# Design review: an antibody Fv against a cupin domain protein

The target is a cupin domain-containing protein from Chloroflexota.

Target sequence (residues cited without a prefix): MQAFGDYTVVSHHEFPECSLRVLRLEPGQEVAPHYHAHCAQSYLALDGSVEVRVGEVRTVLAPGQAQRVPTGQVHGIRPVGGPATVLSVSVPPLRADDHFPIGAATGEVVSRE

Starting Fv (heavy chain H: and light chain L:, each numbered sequentially): VH: EVQLVESGGGLVQPGGSLRLSCAASGFTASKTWIHWVRQAPGKGLEWVASILAAPGLIYYADSVKGRFTISADTSKNTAYLQMNSLRAEDTAVYYCARVSLYWGDDPYIRRDYWGQGTLVTVSS VL: DIQMTQSPSSLSASVGDRVTITCRASQSIDDALAWYQQKPGKAPKLLIYSATTLQSGVPSRFSGSRSGTDFTLTISSLQPEDFATYYCQQSYDQPYTFGQGTKVEIK

Predicted starting complex, target first:
């Protein structure tokens, strides 16, 4: 059994105040543990259910439910019970260079490729 | 195998300066959160400052903002707390700590690593 | 900042007693709460994280619970080694604030 860090970005929208991403997660896919240094995020389940981990807290979101991610907090997402679609809102807008993966076994920032 | 050792405490006069060191082993200090927590004699724990040096997130308590500077030296695997304009109320044992979340397990595991502390006394 | 109001500030108890310590957060922090034990001259020791998760090696007589923004540490049957000061700390958002502490003393 192998968990993947892959997911599909269905859409990305950038505004002066925030960025929006619609993510699709199939079973076995995930948003792997990471953090952002320059934005806070919110995740909202649009279809299906997701487990969102934020720091030491784990929450399952049903459609219509949301979870805040403070700046600098490690977080990740996995689908629960089937495929899921999630809205990600970043405030201020997510920067291309603002994604810092965490080694699951070390708890340390992973060096960029 | 993870260890944190504080050093640099001592007696200093009000208005003076002192630099504390938190030497880390068993992990890369610049790639994880390092925290300074202090405890005045007979008092409770007070968070002071935090750093994640890669990429450079730094937070301070209001009580020390503008006077204390937290930093890290990757080549020495050491975090520092530079304390300037010291006051009597800064007298405390200063601990450094690493709080780590290990996400390889389900559920994840949290581990704390604390040093033994270094005493700073600010007195005339 | 998130304020953590811990009570009582101290208590006296006998070996075998059930002891309850509470913390209230000034806002929602989900389950992002830790409990520490500290003995004189020692660094704090993590007992519980994520409000209810017992740290490895911590005796099962310790437990944590949450109701909204109210958090409770319970020692089901106090032992001689449990006489110490206990702190809660929120891990939800910076600054990661502590409660004021609860000193548990022998009656």
């Amino acid at each position: 059994m192998q968990a993947f860090g892959d997911y599909t970005v269905v859409s990305h929208h950038e505004f002066p105040e925030c960025s929006l991403r619609v993510l699709r997660l199939e079973p076995g896919q995930e948003v792997a543990p990471h953090y952002h240094a320059h934005c806070a995020q919110s995740y909202l389940a649009l279809d299906g259910s997701v487990e969102v981990r934020v720091g030491e807290v784990r929450t399952v979101l049903a459609p219509g439910q949301a979870q805040r991610v403070p700046t600098g907090q490690v977080h990740g997402i996995r689908p629960v019970g089937g495929p899921a679609t999630v809205l990600s809102v970043s405030v201020p807008p997510l920067r291309a260079d603002d994604h810092f993966p965490i080694g699951a076994a070390t708890g340390e920032v992973v060096s960029r490729e | 195998e993870v260890q944190l050792v504080e050093s640099g405490g001592g007696l200093v006069q009000p208005g003076g300066s002192l630099r504390l060191s938190c030497a880390a082993s068993g992990f890369t200090a610049s790639k994880t959160w390092i925290h300074w927590v202090r405890q005045a004699p007979g008092k409770g724990l007070e968070w002071v400052a935090s750093i994640l040096a890669a990429p450079g997130l730094i937070y301070y308590a209001d009580s020390v903002k503008g006077r204390f500077t937290i930093s890290a030296d990757t080549s020495k695997n050491t975090a520092y707390l530079q304390m300037n304009s010291l006051r009597a109320e800064d007298t405390a044992v200063y601990y450094c700590a690493r709080v780590s979340l290990y996400w390889g397990d389900d559920p994840y595991i949290r581990r704390d690593y604390w040093g033994q502390g270094t005493l700073v006394t600010v007195s005339s | 900042d998130i304020q953590m109001t811990q009570s009582p500030s101290s208590l006296s108890a006998s070996v075998g007693d059930r002891v309850t310590i509470t913390c209230r957060a000034s806002q929602s922090i989900d389950d992002a709460l830790a409990w520490y034990q500290q003995k004189p001259g020692k660094a704090p020791k993590l007992l519980i994280y994520s409000a209810t998760t017992l740290q490895s090696g911590v005796p099962s007589r310790f437990s944590g619970s949450r109701s909204g923004t109210d958090f409770t540490l319970t020692i089901s049957s106090l032992q001689p080694e449990d006489f110490a000061t206990y702190y809660c700390q929120q891990s939800y958002d910076q600054p990661y604030t502590f409660g004021q502490g609860t000193k548990v003393e022998i009656k």

All structures and effects on binding described here are computed predictions, not measurements.

## 1. H:Y59→H + L:Y49→R

The starting Fv is the first working design. Its H:Y59 in CDR-H2 grazes T71, and framework residue L:Y49 rests against E56. Carrying both mutations, the modelled complex appears far less stable. No reliable pose emerges, so contacts cannot explain the loss.

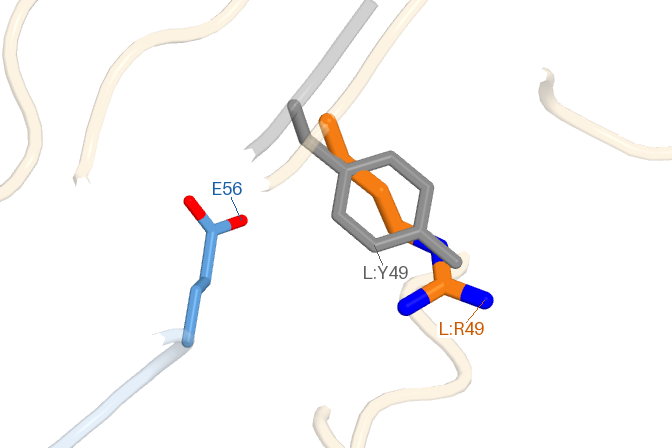
L:Y49→R beside E56, with the old side chain gray, the new one orange and target residues blue. Throughout, dashed lines are the polar contacts of just the one model drawn; the text goes by what most predictions agree on, which may be fewer bonds.

## 2. H:R110→Q + L:D31→V + L:D93→P

H:R110 in CDR-H3 forms a salt bridge with E56, L:D31 in CDR-L1 lies against V57, and L:D93 in CDR-L3 pairs with R68 and touches P70. The model says this set greatly weakens the interface. The mutant has no dependable pose, but removing the charged partners of E56 and R68 is a plausible cause.

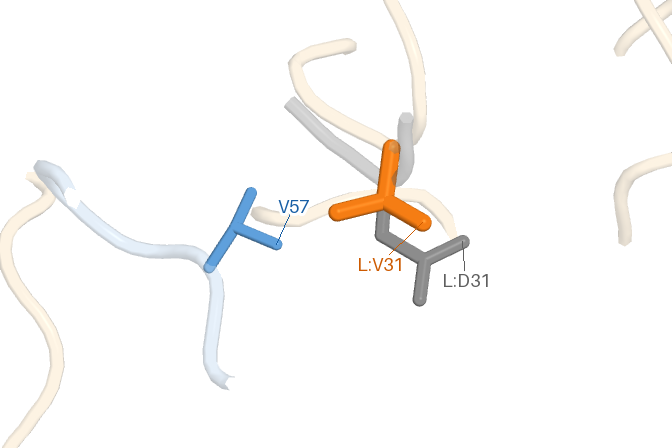
L:D31→V near V57, overlaid on the working design's pose.

## 3. H:P55→F + H:G104→K + L:Y92→F

H:P55 in CDR-H2 sits against Y35 and F100, H:G104 in CDR-H3 has no lasting contact, and the L:Y92 backbone in CDR-L3 hydrogen-bonds to Q73. Swapped into the working design, these changes severely impair predicted binding. The new contacts are uncertain, though replacing a proline and a glycine may reshape the heavy-chain loops.

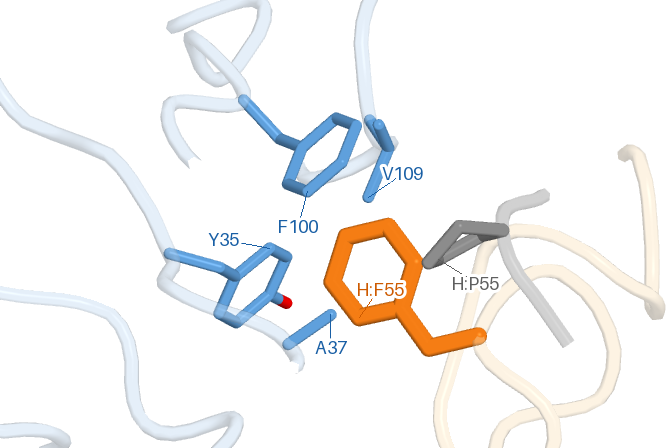
H:P55→F with Y35, A37, F100 and V109.

## 4. H:L57→R + L:Y49→W

H:L57 in CDR-H2 leans on A37, and L:Y49 on E56. With these mutations, predicted binding weakens sharply. The model cannot place the mutant reliably, so crowding by the larger side chains is only a guess.

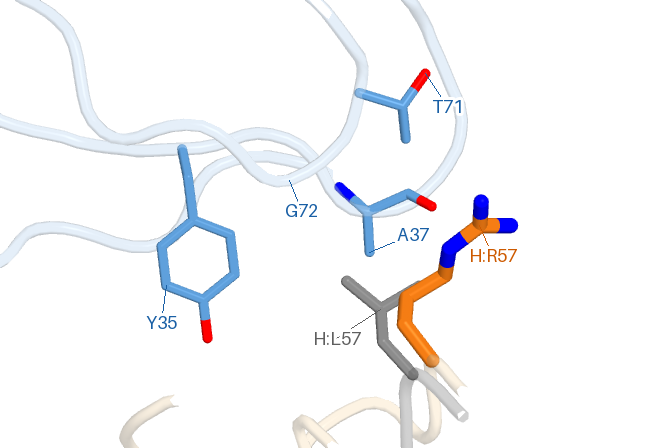
H:L57→R with Y35, A37, T71 and G72.

## 5. L:S91→Y + L:Y92→L + L:D93→I

In CDR-L3, L:S91 hydrogen-bonds to E56, its backbone and that of L:Y92 bond to Q73, and L:D93 meets R68 and P70. Predicted target engagement is much reduced relative to the working design. No trustworthy pose results, although isoleucine cannot supply the charge that R68 pairs with.

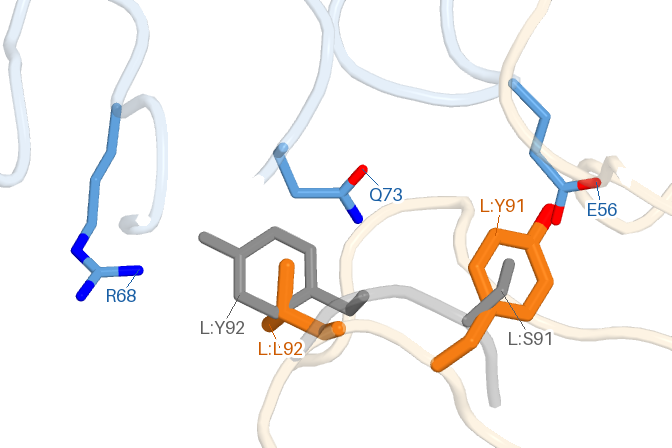
L:S91→Y + L:Y92→L near E56, R68 and Q73, overlaid on the working design's pose.

## 6. H:L101→I + L:D93→E

H:L101 in CDR-H3 covers G55 and E56, while L:D93 pairs with R68 and touches P70. These mutations push predicted binding upward, and the mutant becomes the working design. Both new residues keep the old contacts, and L:Y92 now rests on P70. Glutamate's longer reach or isoleucine's branching may refine the fit, but their effects cannot be separated.

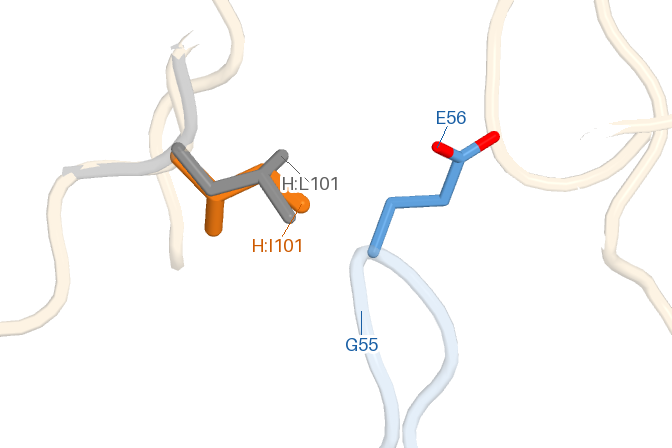
H:L101→I beside G55 and E56.

## 7. H:T28→K + L:Y49→R + L:Y92→L

H:T28 in CDR-H1 hydrogen-bonds to E108 through side chain and backbone. L:Y49 lies against E56, and L:Y92 touches P70 and bonds to Q73. Carrying these mutations, the modelled complex appears far less stable than with the working design.

The backbone bonds survive, but the side-chain bond to E108 and the L:Y92 packing go, and L:R49 only skims E56. L:S50 loses its packing on E56, and H:D106 its salt bridge to R53. Placing positive charges near target glutamates apparently does not make up for this.

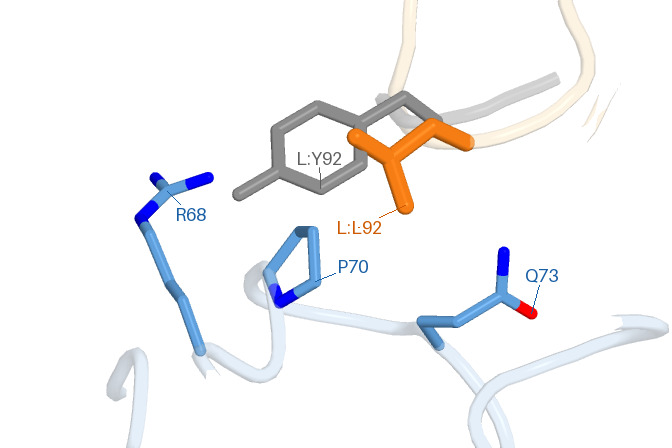
L:Y92→L with R68, P70 and Q73.

## 8. H:P107→Y + L:D31→L

H:P107 in CDR-H3 makes no consistent contact, and L:D31 touches V57. The model says this pair weakens the interface. H:Y107 grazes R53 and L:L31 stays against V57, while H:D105 gains a salt bridge to R78 and H:D106 loses its bridge to R53. The proline may help shape the loop, or leucine may be too bulky beside V57.

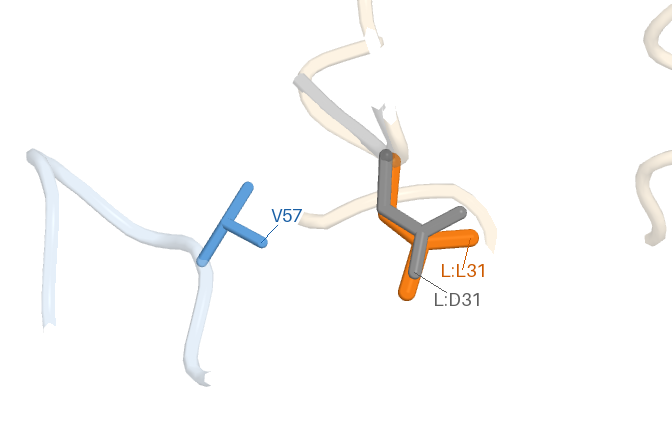
L:D31→L beside V57.

## 9. H:T28→Y + H:A54→V + L:D31→S

H:T28 hydrogen-bonds to E108, H:A54 in CDR-H2 brushes Y35 and V109, and L:D31 touches V57. Swapped into the working design, these changes boost predicted binding, and all are kept.

H:V54 packs against F100 and bonds to Y35 through its backbone, and H:W33 gains a hydrogen bond to the G72 backbone. H:Y28 and L:S31 make only glancing contacts. Nonpolar packing on F100 is a reasonable explanation, though it is not isolated. The H:D106 bridge to R53 disappears here too, so it seems dispensable.

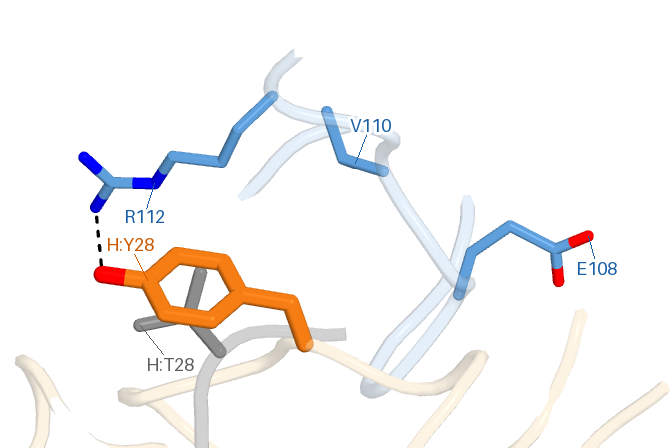
H:T28→Y with E108, V110 and R112.

## 10. H:S100→R + L:L33→R

H:S100 in CDR-H3 just reaches E108, and L:L33 in CDR-L1 grazes E56. With both arginines, predicted binding weakens. H:R100 lies against S111, L:R33 remains at the edge of E56, and H:D106 loses its salt bridge to R58. Neither arginine pairs with the nearby glutamate, so their bulk and charge probably go uncompensated.

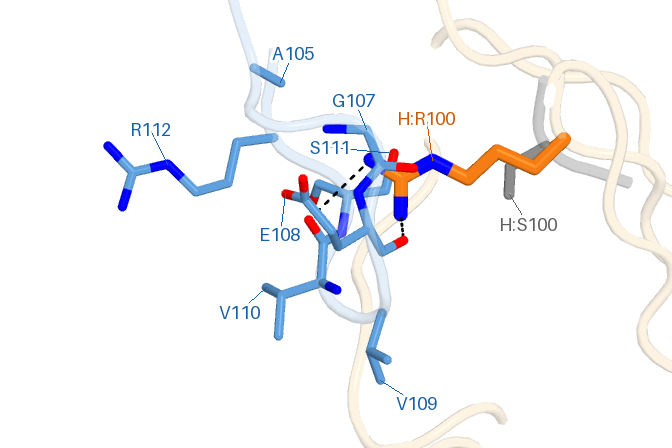
H:S100→R with A105 and the stretch from G107 to R112.

## 11. H:A29→V + H:G104→D + L:D30→S

H:A29 in CDR-H1 and H:G104 have no regular target partner, while L:D30 in CDR-L1 hydrogen-bonds to Q67. The predicted effect on target engagement is a large reduction.

H:V29 stays out of contact, H:D104 grazes R112, and L:S30 gives up the Q67 bond. The pose shifts, with CDR-H3 gaining hydrogen bonds to R58 as H:I101 leaves G55. Both mutants that replace H:G104 fare badly, hinting that the loop needs glycine's flexibility, though neither tests it alone.

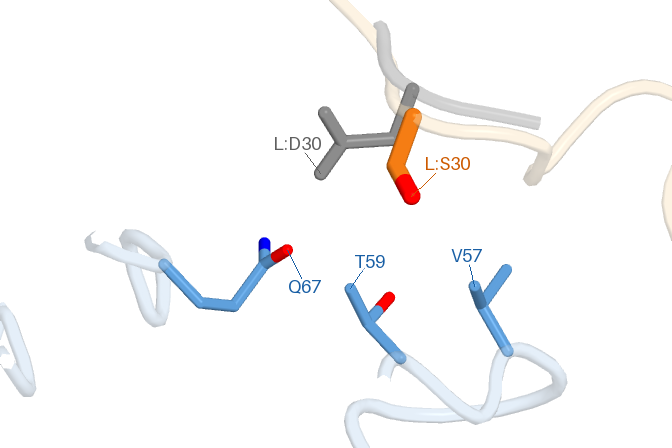
L:D30→S with V57, T59 and Q67.

## 12. H:D106→Y + L:D30→S

H:D106 in CDR-H3 both packs against R58 and forms a salt bridge with it, and L:D30 bonds to Q67. This pair pushes predicted binding upward and joins the working design.

H:Y106 lies against R58, while L:S30 lightly touches V57, T59 and Q67. An aromatic ring can pack well along arginine, which may be worth more here than the salt bridge, although the serine could also contribute. Its presence suggests that the previous mutant's loss involves the heavy-chain changes.

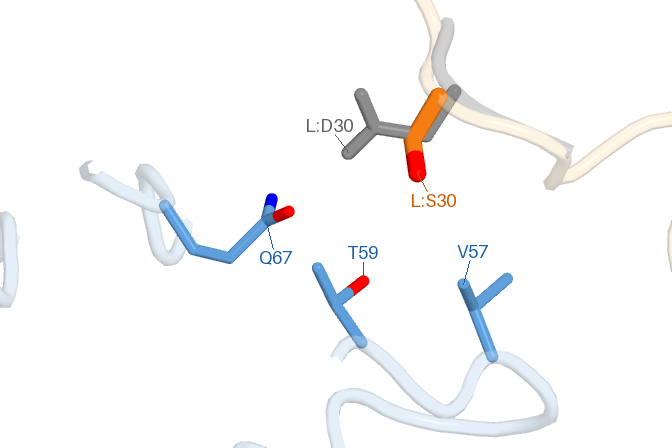
L:D30→S beside V57, T59 and Q67.

## 13. H:Y106→D + L:A32→S

H:Y106 rests on R58, and L:A32 in CDR-L1 skims E56 and V57. Carrying these mutations, the modelled complex appears far less stable than with the working design.

The restored aspartate hardly reaches R58, while L:S32 makes the same faint contacts as alanine. The Fv shifts, moving H:K31 in CDR-H1 from Y35, P101 and I102 to E108. This supports tyrosine at H:106, with the caveat that the serine may share the blame.

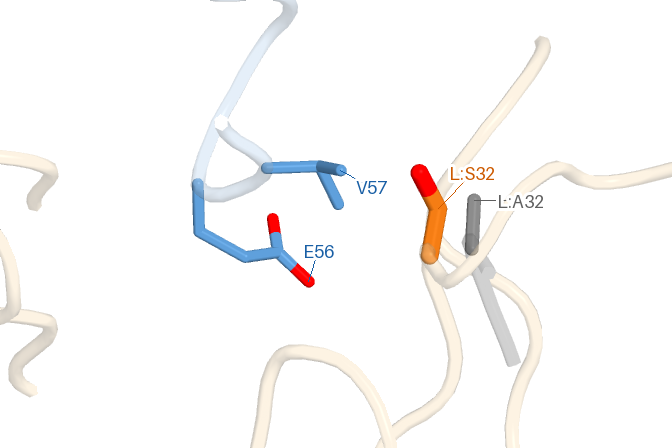
L:A32→S beside E56 and V57.

## 14. H:Y102→F + L:E93→T

H:Y102 in CDR-H3 brushes G107, E108 and V109, and L:E93 pairs with R68 and touches P70. The model says these changes greatly weaken the interface.

H:F102 settles against A105 and T106, and L:T93 keeps P70 but has no salt bridge. The pose moves, again taking H:K31 from its partners to E108. Losing the charge opposite R68 is a likely cause, although the missing tyrosine hydroxyl may also matter.

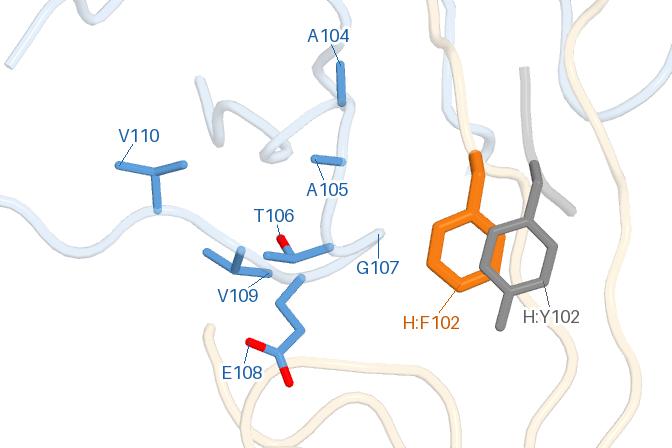
H:Y102→F with the stretch from A104 to V110.

## 15. H:Y28→H + H:W33→L

In CDR-H1, H:Y28 grazes S111 and R112, while H:W33 covers G72 and hydrogen-bonds to its backbone. Swapped into the working design, this pair impairs predicted binding.

H:H28 packs against E108 and hydrogen-bonds to it, but H:L33 has no steady contact. In the shifted pose, H:K31 moves over to E108 and V109. Leucine lacks tryptophan's broad ring and NH donor, and the new contacts apparently do not compensate.

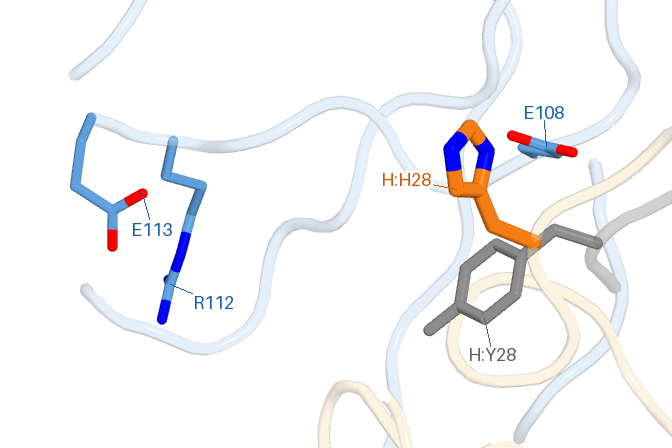
H:Y28→H with E108, R112 and E113.

## 16. H:V54→K + L:E93→L

H:V54 touches F100 and bonds to Y35 through its backbone, and L:E93 engages R68 and P70. With these mutations, predicted binding weakens sharply.

The Y35 bond and P70 contact persist, but H:K54 does not pack against F100 and L:L93 cannot form the R68 salt bridge. The pose shifts, and H:K31 again leaves Y35, P101 and I102. Either the added charge at a nonpolar site or the lost charge at a basic one could be responsible.

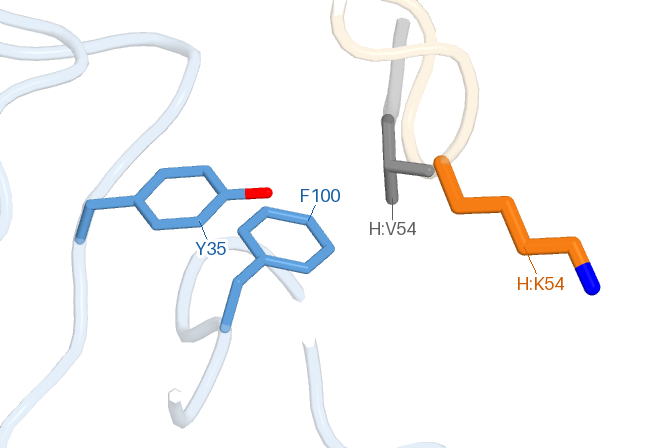
H:V54→K beside Y35 and F100.

## The final design

The best design overall is mutant 12: VH: EVQLVESGGGLVQPGGSLRLSCAASGFYASKTWIHWVRQAPGKGLEWVASILAVPGLIYYADSVKGRFTISADTSKNTAYLQMNSLRAEDTAVYYCARVSIYWGDYPYIRRDYWGQGTLVTVSS VL: DIQMTQSPSSLSASVGDRVTITCRASQSISSALAWYQQKPGKAPKLLIYSATTLQSGVPSRFSGSRSGTDFTLTISSLQPEDFATYYCQQSYEQPYTFGQGTKVEIK

It carries H:T28→Y + H:A54→V + H:L101→I + H:D106→Y + L:D30→S + L:D31→S + L:D93→E. Its interface is modelled with confidence, and its predicted binding is far better than that of the starting Fv.

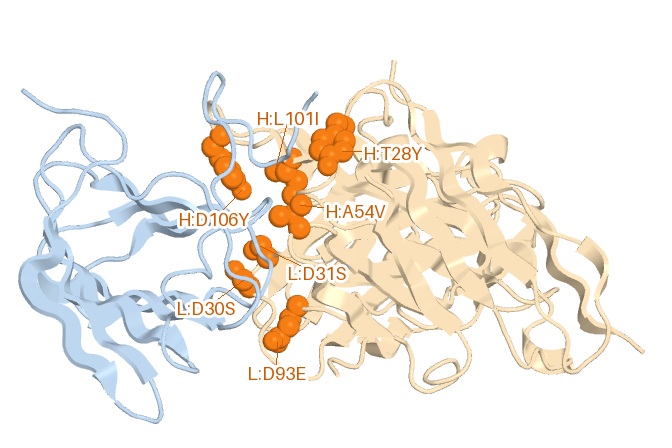
The whole final complex, with the target pale blue, the binder pale orange and side chains that differ from the start as orange spheres.

## What this target wants from a binder

Every mutant combines mutations, so preferences at single positions are inferences. Around R53 to R58, the predictions favor nonpolar and aromatic packing alongside a well-placed charge. H:I101, H:Y108 and L:Y49 surround E56, H:R110 forms a salt bridge with it, and H:Y106 lies against R58. H:W103, which is never varied, spans P33, R53, G55 and V74 to G76.

Opposite R68, the predictions favor an acidic residue at L:93, with glutamate in the best design. Every mutant that removes this charge fares far worse. Nearby, L:Y92 covers P70, and the CDR-L3 backbone and L:Y96 hydrogen-bond to Q73. Small serines are accommodated at L:30 and L:31.

On the Y35, A37 and F100 patch, the favored side chains are nonpolar and moderate in size: H:L52, H:V54, H:P55 and H:L57. H:W33 holds G72, and H:K31 lies along Y35 and I102 while bonding to the P101 backbone.

The predictions argue against adding arginine or lysine merely because a glutamate is near, and against replacing the loop residues H:P55, H:G104 and H:P107. They also give no reason to pursue E108, since the mutants that gain contacts there do so in shifted poses with weaker predicted binding.